The target was a serine aminopeptidase S33 domain-containing protein from Lactobacillaceae.

Target sequence: MEKEIKIENSSGSLSGTIRVPDNSKKPAIVLIIAGSGPTDRDGNNHLSGKTNNLKQLAEQLAEHNVASLRFDKRGVGKSQAAVVSEKQLRLQTFVTDTLAWAKHLRDSAKFSQIFILGHSEGGLIAIEACQQFKADGLILLATPGRNLANILQDQLTQQLAGQPEWLQKSLKILDSLKNGELVPQVPVELQALFRPSVQPYLQSILKLDPAVELTKLTLPILLIQGNEDLQISVADAQLLKRAVPTAKLAIIPHMNHV

Starting nanobody: QGQLVESGGGLVQPGGSLRLSCADAGSTFSIFTVGWYRQAPGKERELVARINPTGRENYADFVKGRFTISRDNAKSTLYLQMNSLKPEDTAMYYCAKQLQMQYMVVEAYWGQGTRVTVSA

Predicted structure:
Amino acid sequence: MEKEIKIENSSGSLSGTIRVPDNSKKPAIVLIIAGSGPTDRDGNNHLSGKTNNLKQLAEQLAEHNVASLRFDKRGVGKSQAAVVSEKQLRLQTFVTDTLAWAKHLRDSAKFSQIFILGHSEGGLIAIEACQQFKADGLILLATPGRNLANILQDQLTQQLAGQPEWLQKSLKILDSLKNGELVPQVPVELQALFRPSVQPYLQSILKLDPAVELTKLTLPILLIQGNEDLQISVADAQLLKRAVPTAKLAIIPHMNHV
Amino acid sequence: QGQLVESGGGLVQPGGSLRLSCADAGSTFSIFTVGWYRQAPGKERELVARINPTGRENYADFVKGRFTISRDNAKSTLYLQMNSLKPEDTAMYYCAKQLQMQYMVVEAYWGQGTRVTVSA
């Protein structure tokens, strides 16, 4: 059974979908955190098309008697009422929202166990949330294992390989942000990446090393990675596994960035 | 400003063809993933087709082989050949370009759109 659910916070209501198996009196539940950008509760993004990958995950969990809650991050889908200005956003903003959902699930007393699952950037949010909420397990799907500043540097280098002047400008901006400096003068061509209003958010993620953050946790961890994922490599999952050797790693043949 | 200008829209009968063009006057076209999107009145904007810098094409399911996306990096131009047009293809058609980055809130650059009307 699937149902719309809302919680209130200081900026407005956050909306999600809870799916409960019909034949379980007190099932385990997975709180599912979507990836980057305007990705909705079902895993859909208007720029890359409709995949329903998180909706399909919720359906598969229910077939195995596991409940799920997936939600629209603030400013996305039916959580638009909770929008805040871009310059106020931090990674911690989404961590706080995740903690509010997790508390709601615990306070309901309807679930035997609460797991947190994050896809891609949602995995970073999940790692940080699990430092403040005692979940029964953490599931990381296609989550980066390297320092995020290094990942962004590598992506810029790849994307701008044919444009050395633009690459140099981009790396200079990234370096300033890494060092805690804001860059008010951003060329129009780079505003999609580095507009001043998004820079505080970027600074909040550039300090993260997911492998280091993961070592702060003592709960059971499952790492899931496809071997055909062009955005996150198996090497990233191996770095997470090496940082926390007790984590379980599952490599899924022929899976891309689901 | 990196400006995208669409052209080639118009009125066409069902079964007809149009070729849309999108010229990029503003920046380094060849490094972007570029695509066509459409929005009918009262509907959400939806992907029609995308082509990445290496030429890999992706199409929405409703296209079903009727449309072909292409790019000419030397002319900084994106194309959409639309064949076998149906009334439900009536919409404003936009081009967009985007750098594909993870873990960033990345905005696409959008054109102003060109109208396509398919009616008897």

All structures and binding outcomes here were predicted computationally, and none was measured.

The first trial was M101S in CDR3 (numbered sequentially along the chain), where Met101 lay against the target's Gln155, Leu156 and Leu193. Predicted affinity fell relative to the starting design. Serine only grazed the target, and neighbouring Gln102 lost its backbone hydrogen bond to Gln155, suggesting that this site needed more bulk.

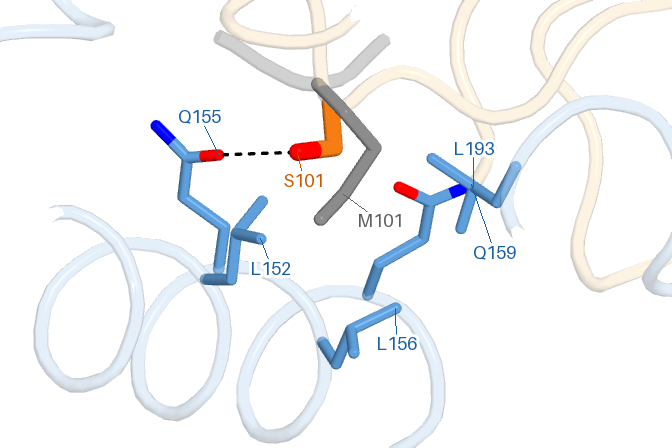
M101S, with the old side chain gray, the new one orange, and target residues including Gln155, Leu156 and Leu193 blue. Only one of the repeated predictions is pictured each time, with dashes for its possible hydrogen bonds; a bond that most other predictions lack is treated as absent in the text.

I31Y/M101Q changed the same methionine along with CDR1's Ile31, which touched target Leu160 and Gln163. The variant was expected to be a far weaker binder. It could not be placed reliably on the target, so neither substitution could be singled out.

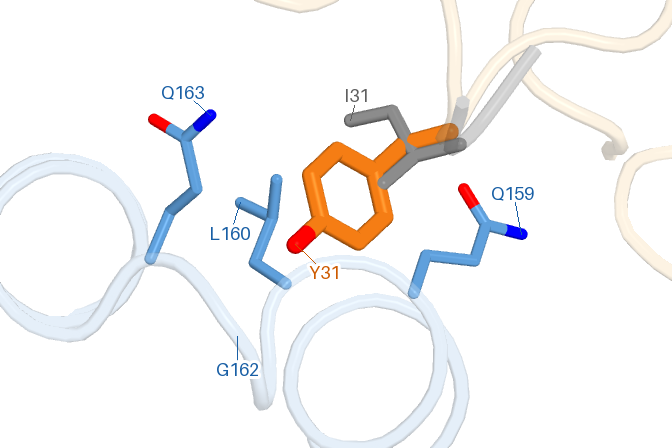
I31Y beside target Gln159, Leu160 and Gln163.

In V34A/Y103F, CDR1's Val34 had no stable target contact, while CDR3's Tyr103 sat among target Glu121, Pro144, Leu148, Ile151 and Ile232, its backbone hydrogen-bonded to Ser36. Predicted affinity was essentially unchanged. Ala34 stayed off the interface, and Phe103 kept much of the pocket while reaching target Leu124, so the hydroxyl seemed dispensable here.

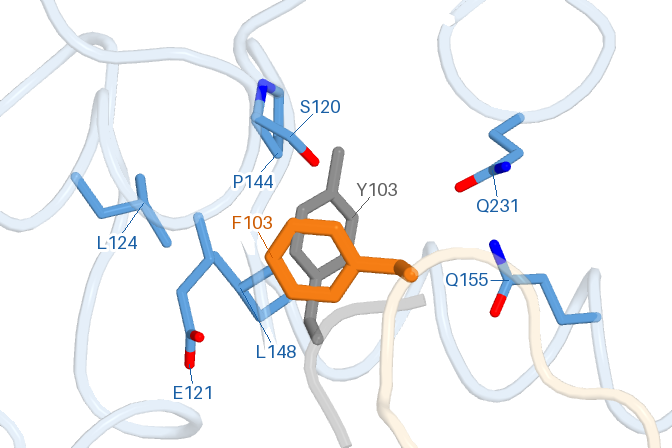
Y103F among target Glu121, Leu124, Pro144 and Leu148.

Y103L/E107F replaced that tyrosine and Glu107, which formed a salt bridge with target Arg195 and a backbone hydrogen bond with Ala192. The pair was predicted to diminish binding. Leu103 lost target Ser36, Ile151 and Ile232, and Phe107 merely rested against Arg195. Poorer pocket filling, the missing charge pair or both may have been responsible.

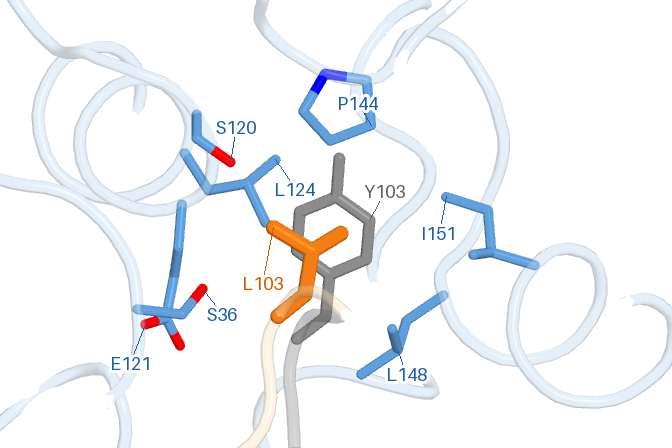
Y103L near target Glu121, Pro144, Leu148 and Ile151.

M104W altered a CDR3 methionine nestled among target Leu152, Leu193, Phe194 and Leu202. Binding was expected to stay about level. Tryptophan reached target Leu148, Ile205 and Leu206 and hydrogen-bonded to Gln155, but left Phe194, while binder Val105 lost its backbone bond to target Arg195. The gains and losses plausibly cancelled.

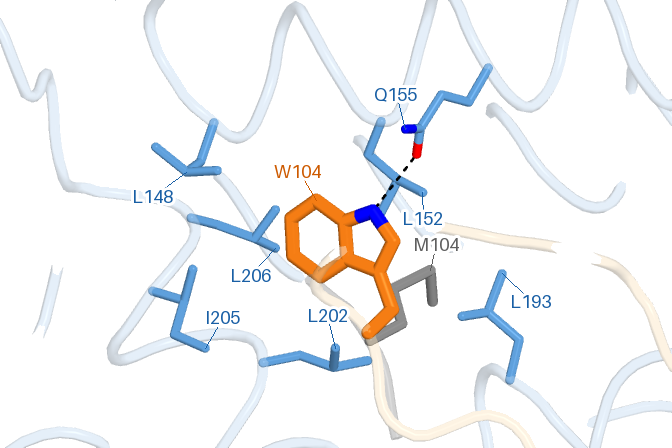
M104W among target Leu152, Gln155, Leu193, Leu202 and Ile205.

M101H/A108I combined a substitution at Met101, beside target Leu156 and Leu193, with one at Ala108, which touched target Leu47. Predicted affinity fell sharply. No credible bound arrangement emerged, leaving no contacts to explain the drop.

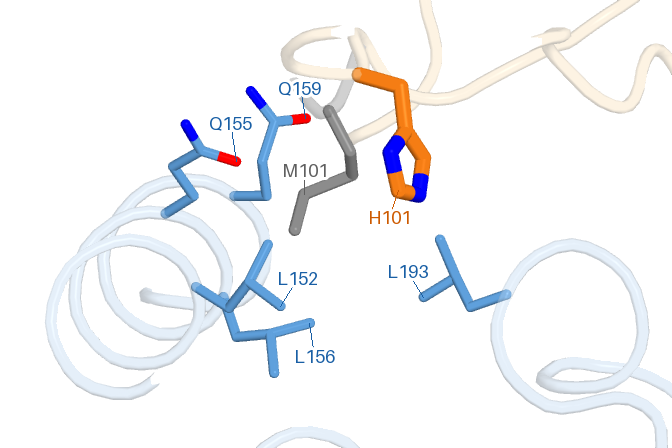
M101H, overlaid on the earlier design's pose, near target Gln155, Leu156 and Leu193.

Y103T/Y109I exchanged the pocket tyrosine and Tyr109, which lay on target Ala192 and hydrogen-bonded to the backbone of Val188. This was expected to reduce affinity. Thr103 retained target Ser36, Leu148 and Ile151 but not Glu121 or Pro144, and Ile109 made no lasting contact. The smaller side chains probably covered too little of the surface the rings had occupied.

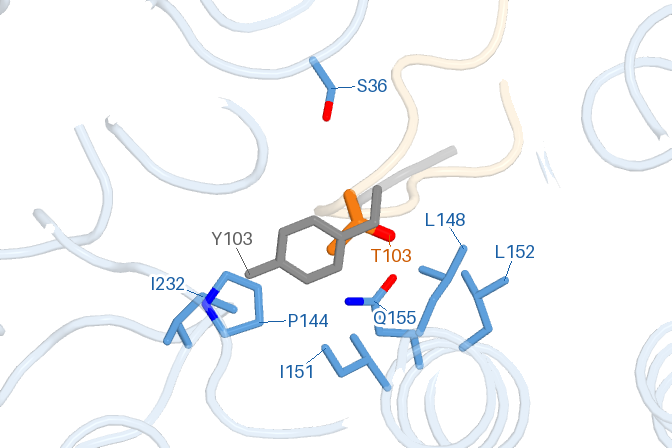
Y103T near target Ser36, Leu148 and Ile151.

Q102S shortened a glutamine that touched target Gln155, Gln231 and Ile232 and hydrogen-bonded to the Gln231 backbone. Predicted affinity hardly moved, and the starting design remained the current lead. Serine kept the backbone bond to Gln155 and added one from its side chain, apparently an even trade.

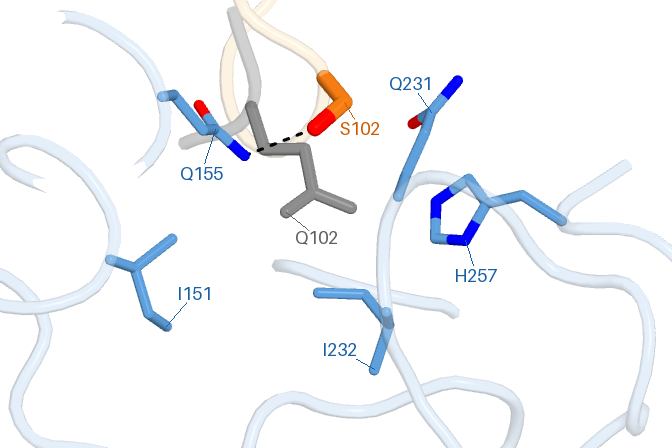
Q102S beside target Gln155, Gln231 and Ile232.

Q100D/Y109F changed Gln100, which only brushed target Gln159, and Tyr109, the partner of target Val188 and Ala192. The variant was expected to be a stronger binder and became the current lead. The Asp100 backbone hydrogen-bonded to Gln159, Phe109 stayed on Ala192 without the Val188 bond, and binder Tyr103 gained a hydrogen bond to target Ser120. The loop may have seated better, though neither substitution was tested alone.

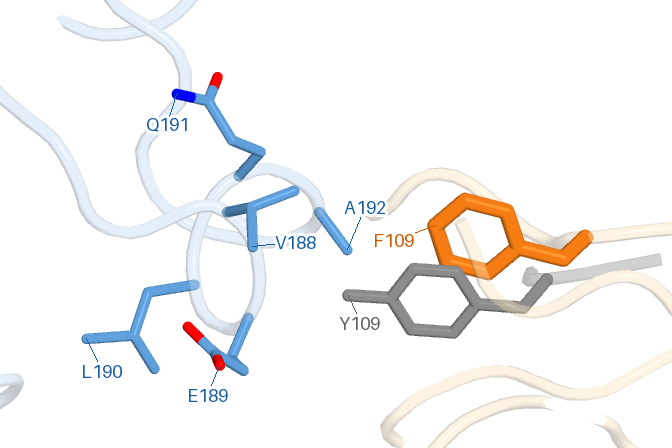
Y109F near target Val188 and Ala192.

On that background, Q102S/E107Y replaced Gln102, which contacted target Gln155 and Gln231, and Glu107, still paired with target Arg195. Predicted affinity fell. Ser102 hydrogen-bonded to both glutamines, whereas Tyr107 leaned on Arg195 without the salt bridge or the backbone bond to Ala192. Since Q102S alone had been neutral earlier, losing the glutamate was the likelier cause.

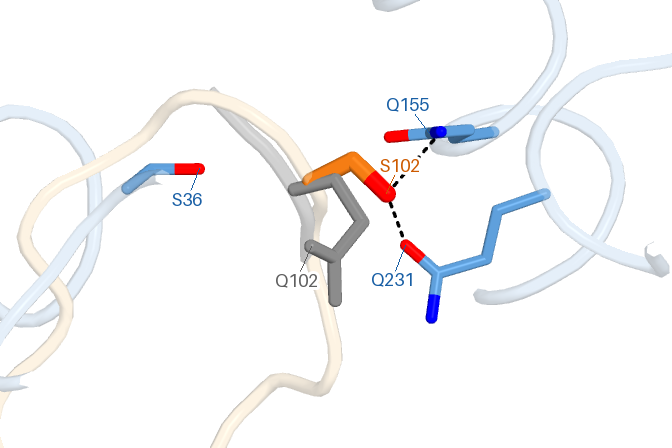
Q102S with target Ser36, Gln155 and Gln231.

V105R replaced a CDR3 valine that touched target Val198 and Tyr201 and hydrogen-bonded through its backbone to Arg195. The substitution was predicted to boost binding and was carried forward. Arginine preserved those interactions and added a salt bridge to target Glu86. Its hydrocarbon stem probably stood in for valine while its charged tip reached the acid.

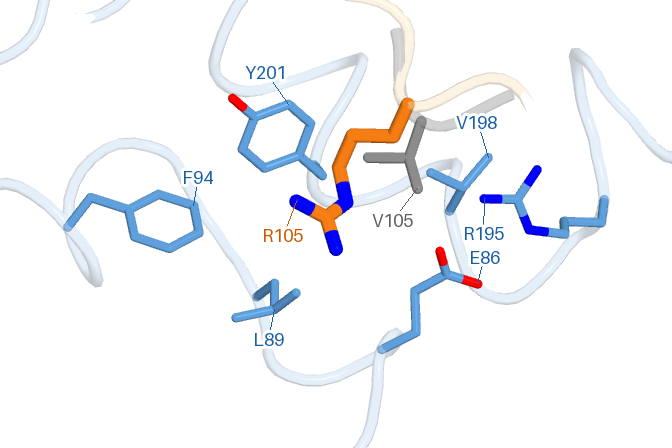
V105R among target Glu86, Arg195, Val198 and Tyr201.

T54R changed a CDR2 threonine with no persistent target contact. Predicted affinity matched that of the current lead fairly closely. Arginine found no partner either, presumably because the position lay too far from the target.

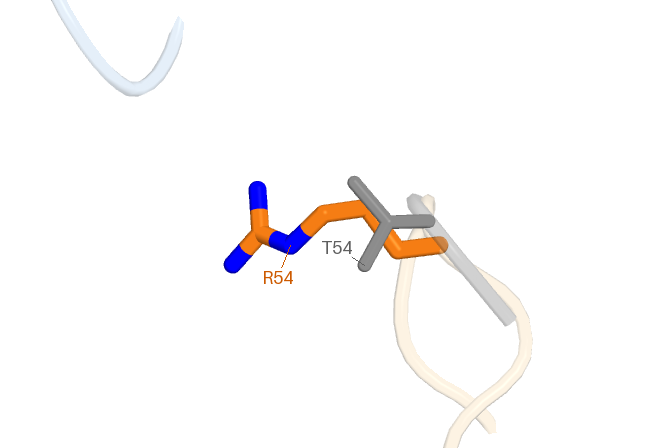
T54R, with no target residue close enough to draw.

In M101I/A108S, Met101 lay against target Gln155, Leu156, Gln159 and Leu193, and Ala108 against target Leu47. The variant was expected to bind about equally well and was not adopted. Isoleucine kept all but Leu193, and serine still touched Leu47. A sizeable aliphatic residue at 101 thus seemed sufficient, consistent with the weaker predictions for variants carrying serine, glutamine or histidine there.

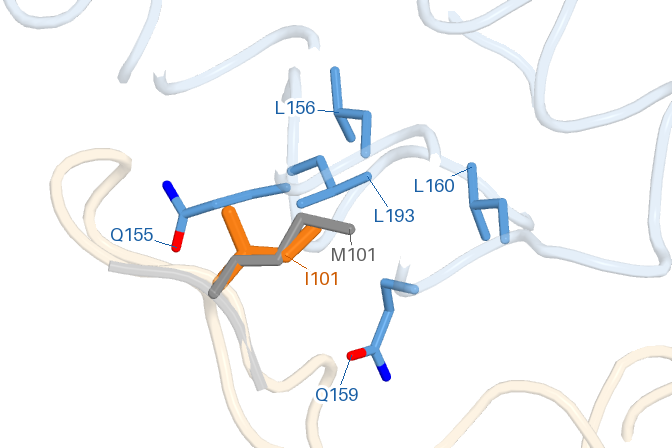
M101I beside target Gln155, Leu156, Gln159 and Leu193.

I31L swapped the CDR1 isoleucine, now resting on target Gln163, for its isomer. Predicted affinity held roughly steady. Leucine made the same contact, as suited so similar a side chain. Binder Glu107 lost its salt bridge to target Arg195, hinting that this bridge was not essential in the current lead.

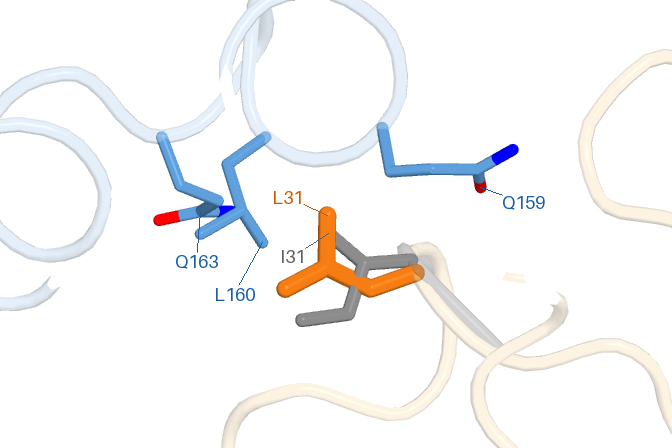
I31L near target Gln159, Leu160 and Gln163.

I31L/Q102E repeated that substitution and changed Gln102, which by then hydrogen-bonded to target Ser36 and Gln155 and touched Gln231. The pair was expected to leave affinity much the same. Glu102 reproduced those contacts, Leu31 also reached target Leu160, and the salt bridge from binder Glu107 was again absent. Position 102 appeared to tolerate a negative charge.

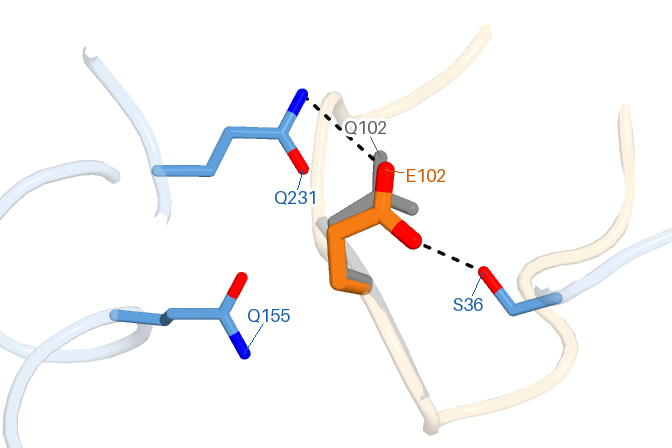
Q102E beside target Ser36, Gln155 and Gln231.

Q98W/M104A altered Gln98, which skimmed target Leu47, and Met104, seated among target Leu152, Leu193, Phe194 and Leu202. The variant was expected to be a weaker binder. Trp98 settled against Leu47, but Ala104 scarcely reached Leu193 and Leu202. Emptying that hydrophobic pocket probably outweighed anything the tryptophan added.

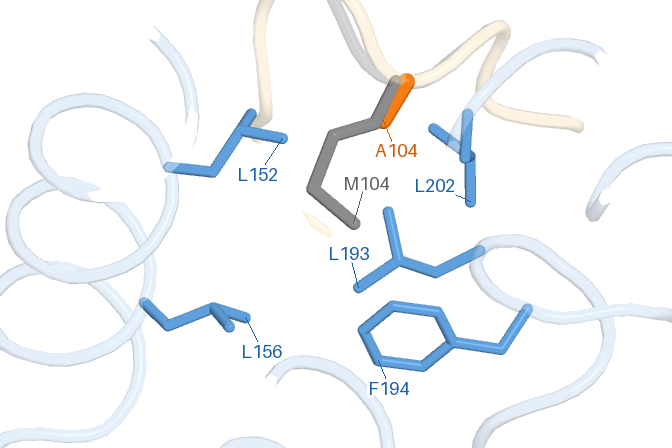
M104A among target Leu152, Leu193, Phe194 and Leu202.

The best design overall carried Q100D/V105R/Y109F. It was expected to be a far stronger binder than the starting nanobody, although its interface was modelled with only moderate confidence.

Final nanobody: QGQLVESGGGLVQPGGSLRLSCADAGSTFSIFTVGWYRQAPGKERELVARINPTGRENYADFVKGRFTISRDNAKSTLYLQMNSLKPEDTAMYYCAKQLDMQYMRVEAFWGQGTRVTVSA

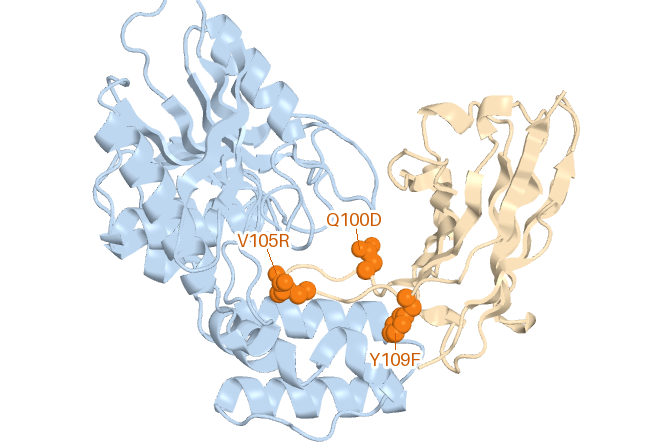
The final complex, with the target pale blue, the binder pale orange and the Q100D/V105R/Y109F side chains as orange spheres.

The predictions favored an interface carried by CDR3, supported by framework Tyr37 and Trp110 against target Leu47. At its core they favored a sizeable aliphatic side chain at binder position 101, an aromatic ring at 103 and a large hydrophobic residue at 104. Arginine at 105, pairing with target Glu86, was the only gain traced to a single substitution, while Asp100 and Phe109 were favored as a pair. Glutamate at 107 was worth keeping, perhaps as much for the backbone bond to target Ala192 as for its charge. Position 102 accepted glutamine, serine or glutamate, and 108 accepted alanine or serine. The predictions argued against small or polar residues at 101, non-aromatic residues at 103, alanine at 104 and aromatics at 107, although all of these cautions except M101S came from paired substitutions.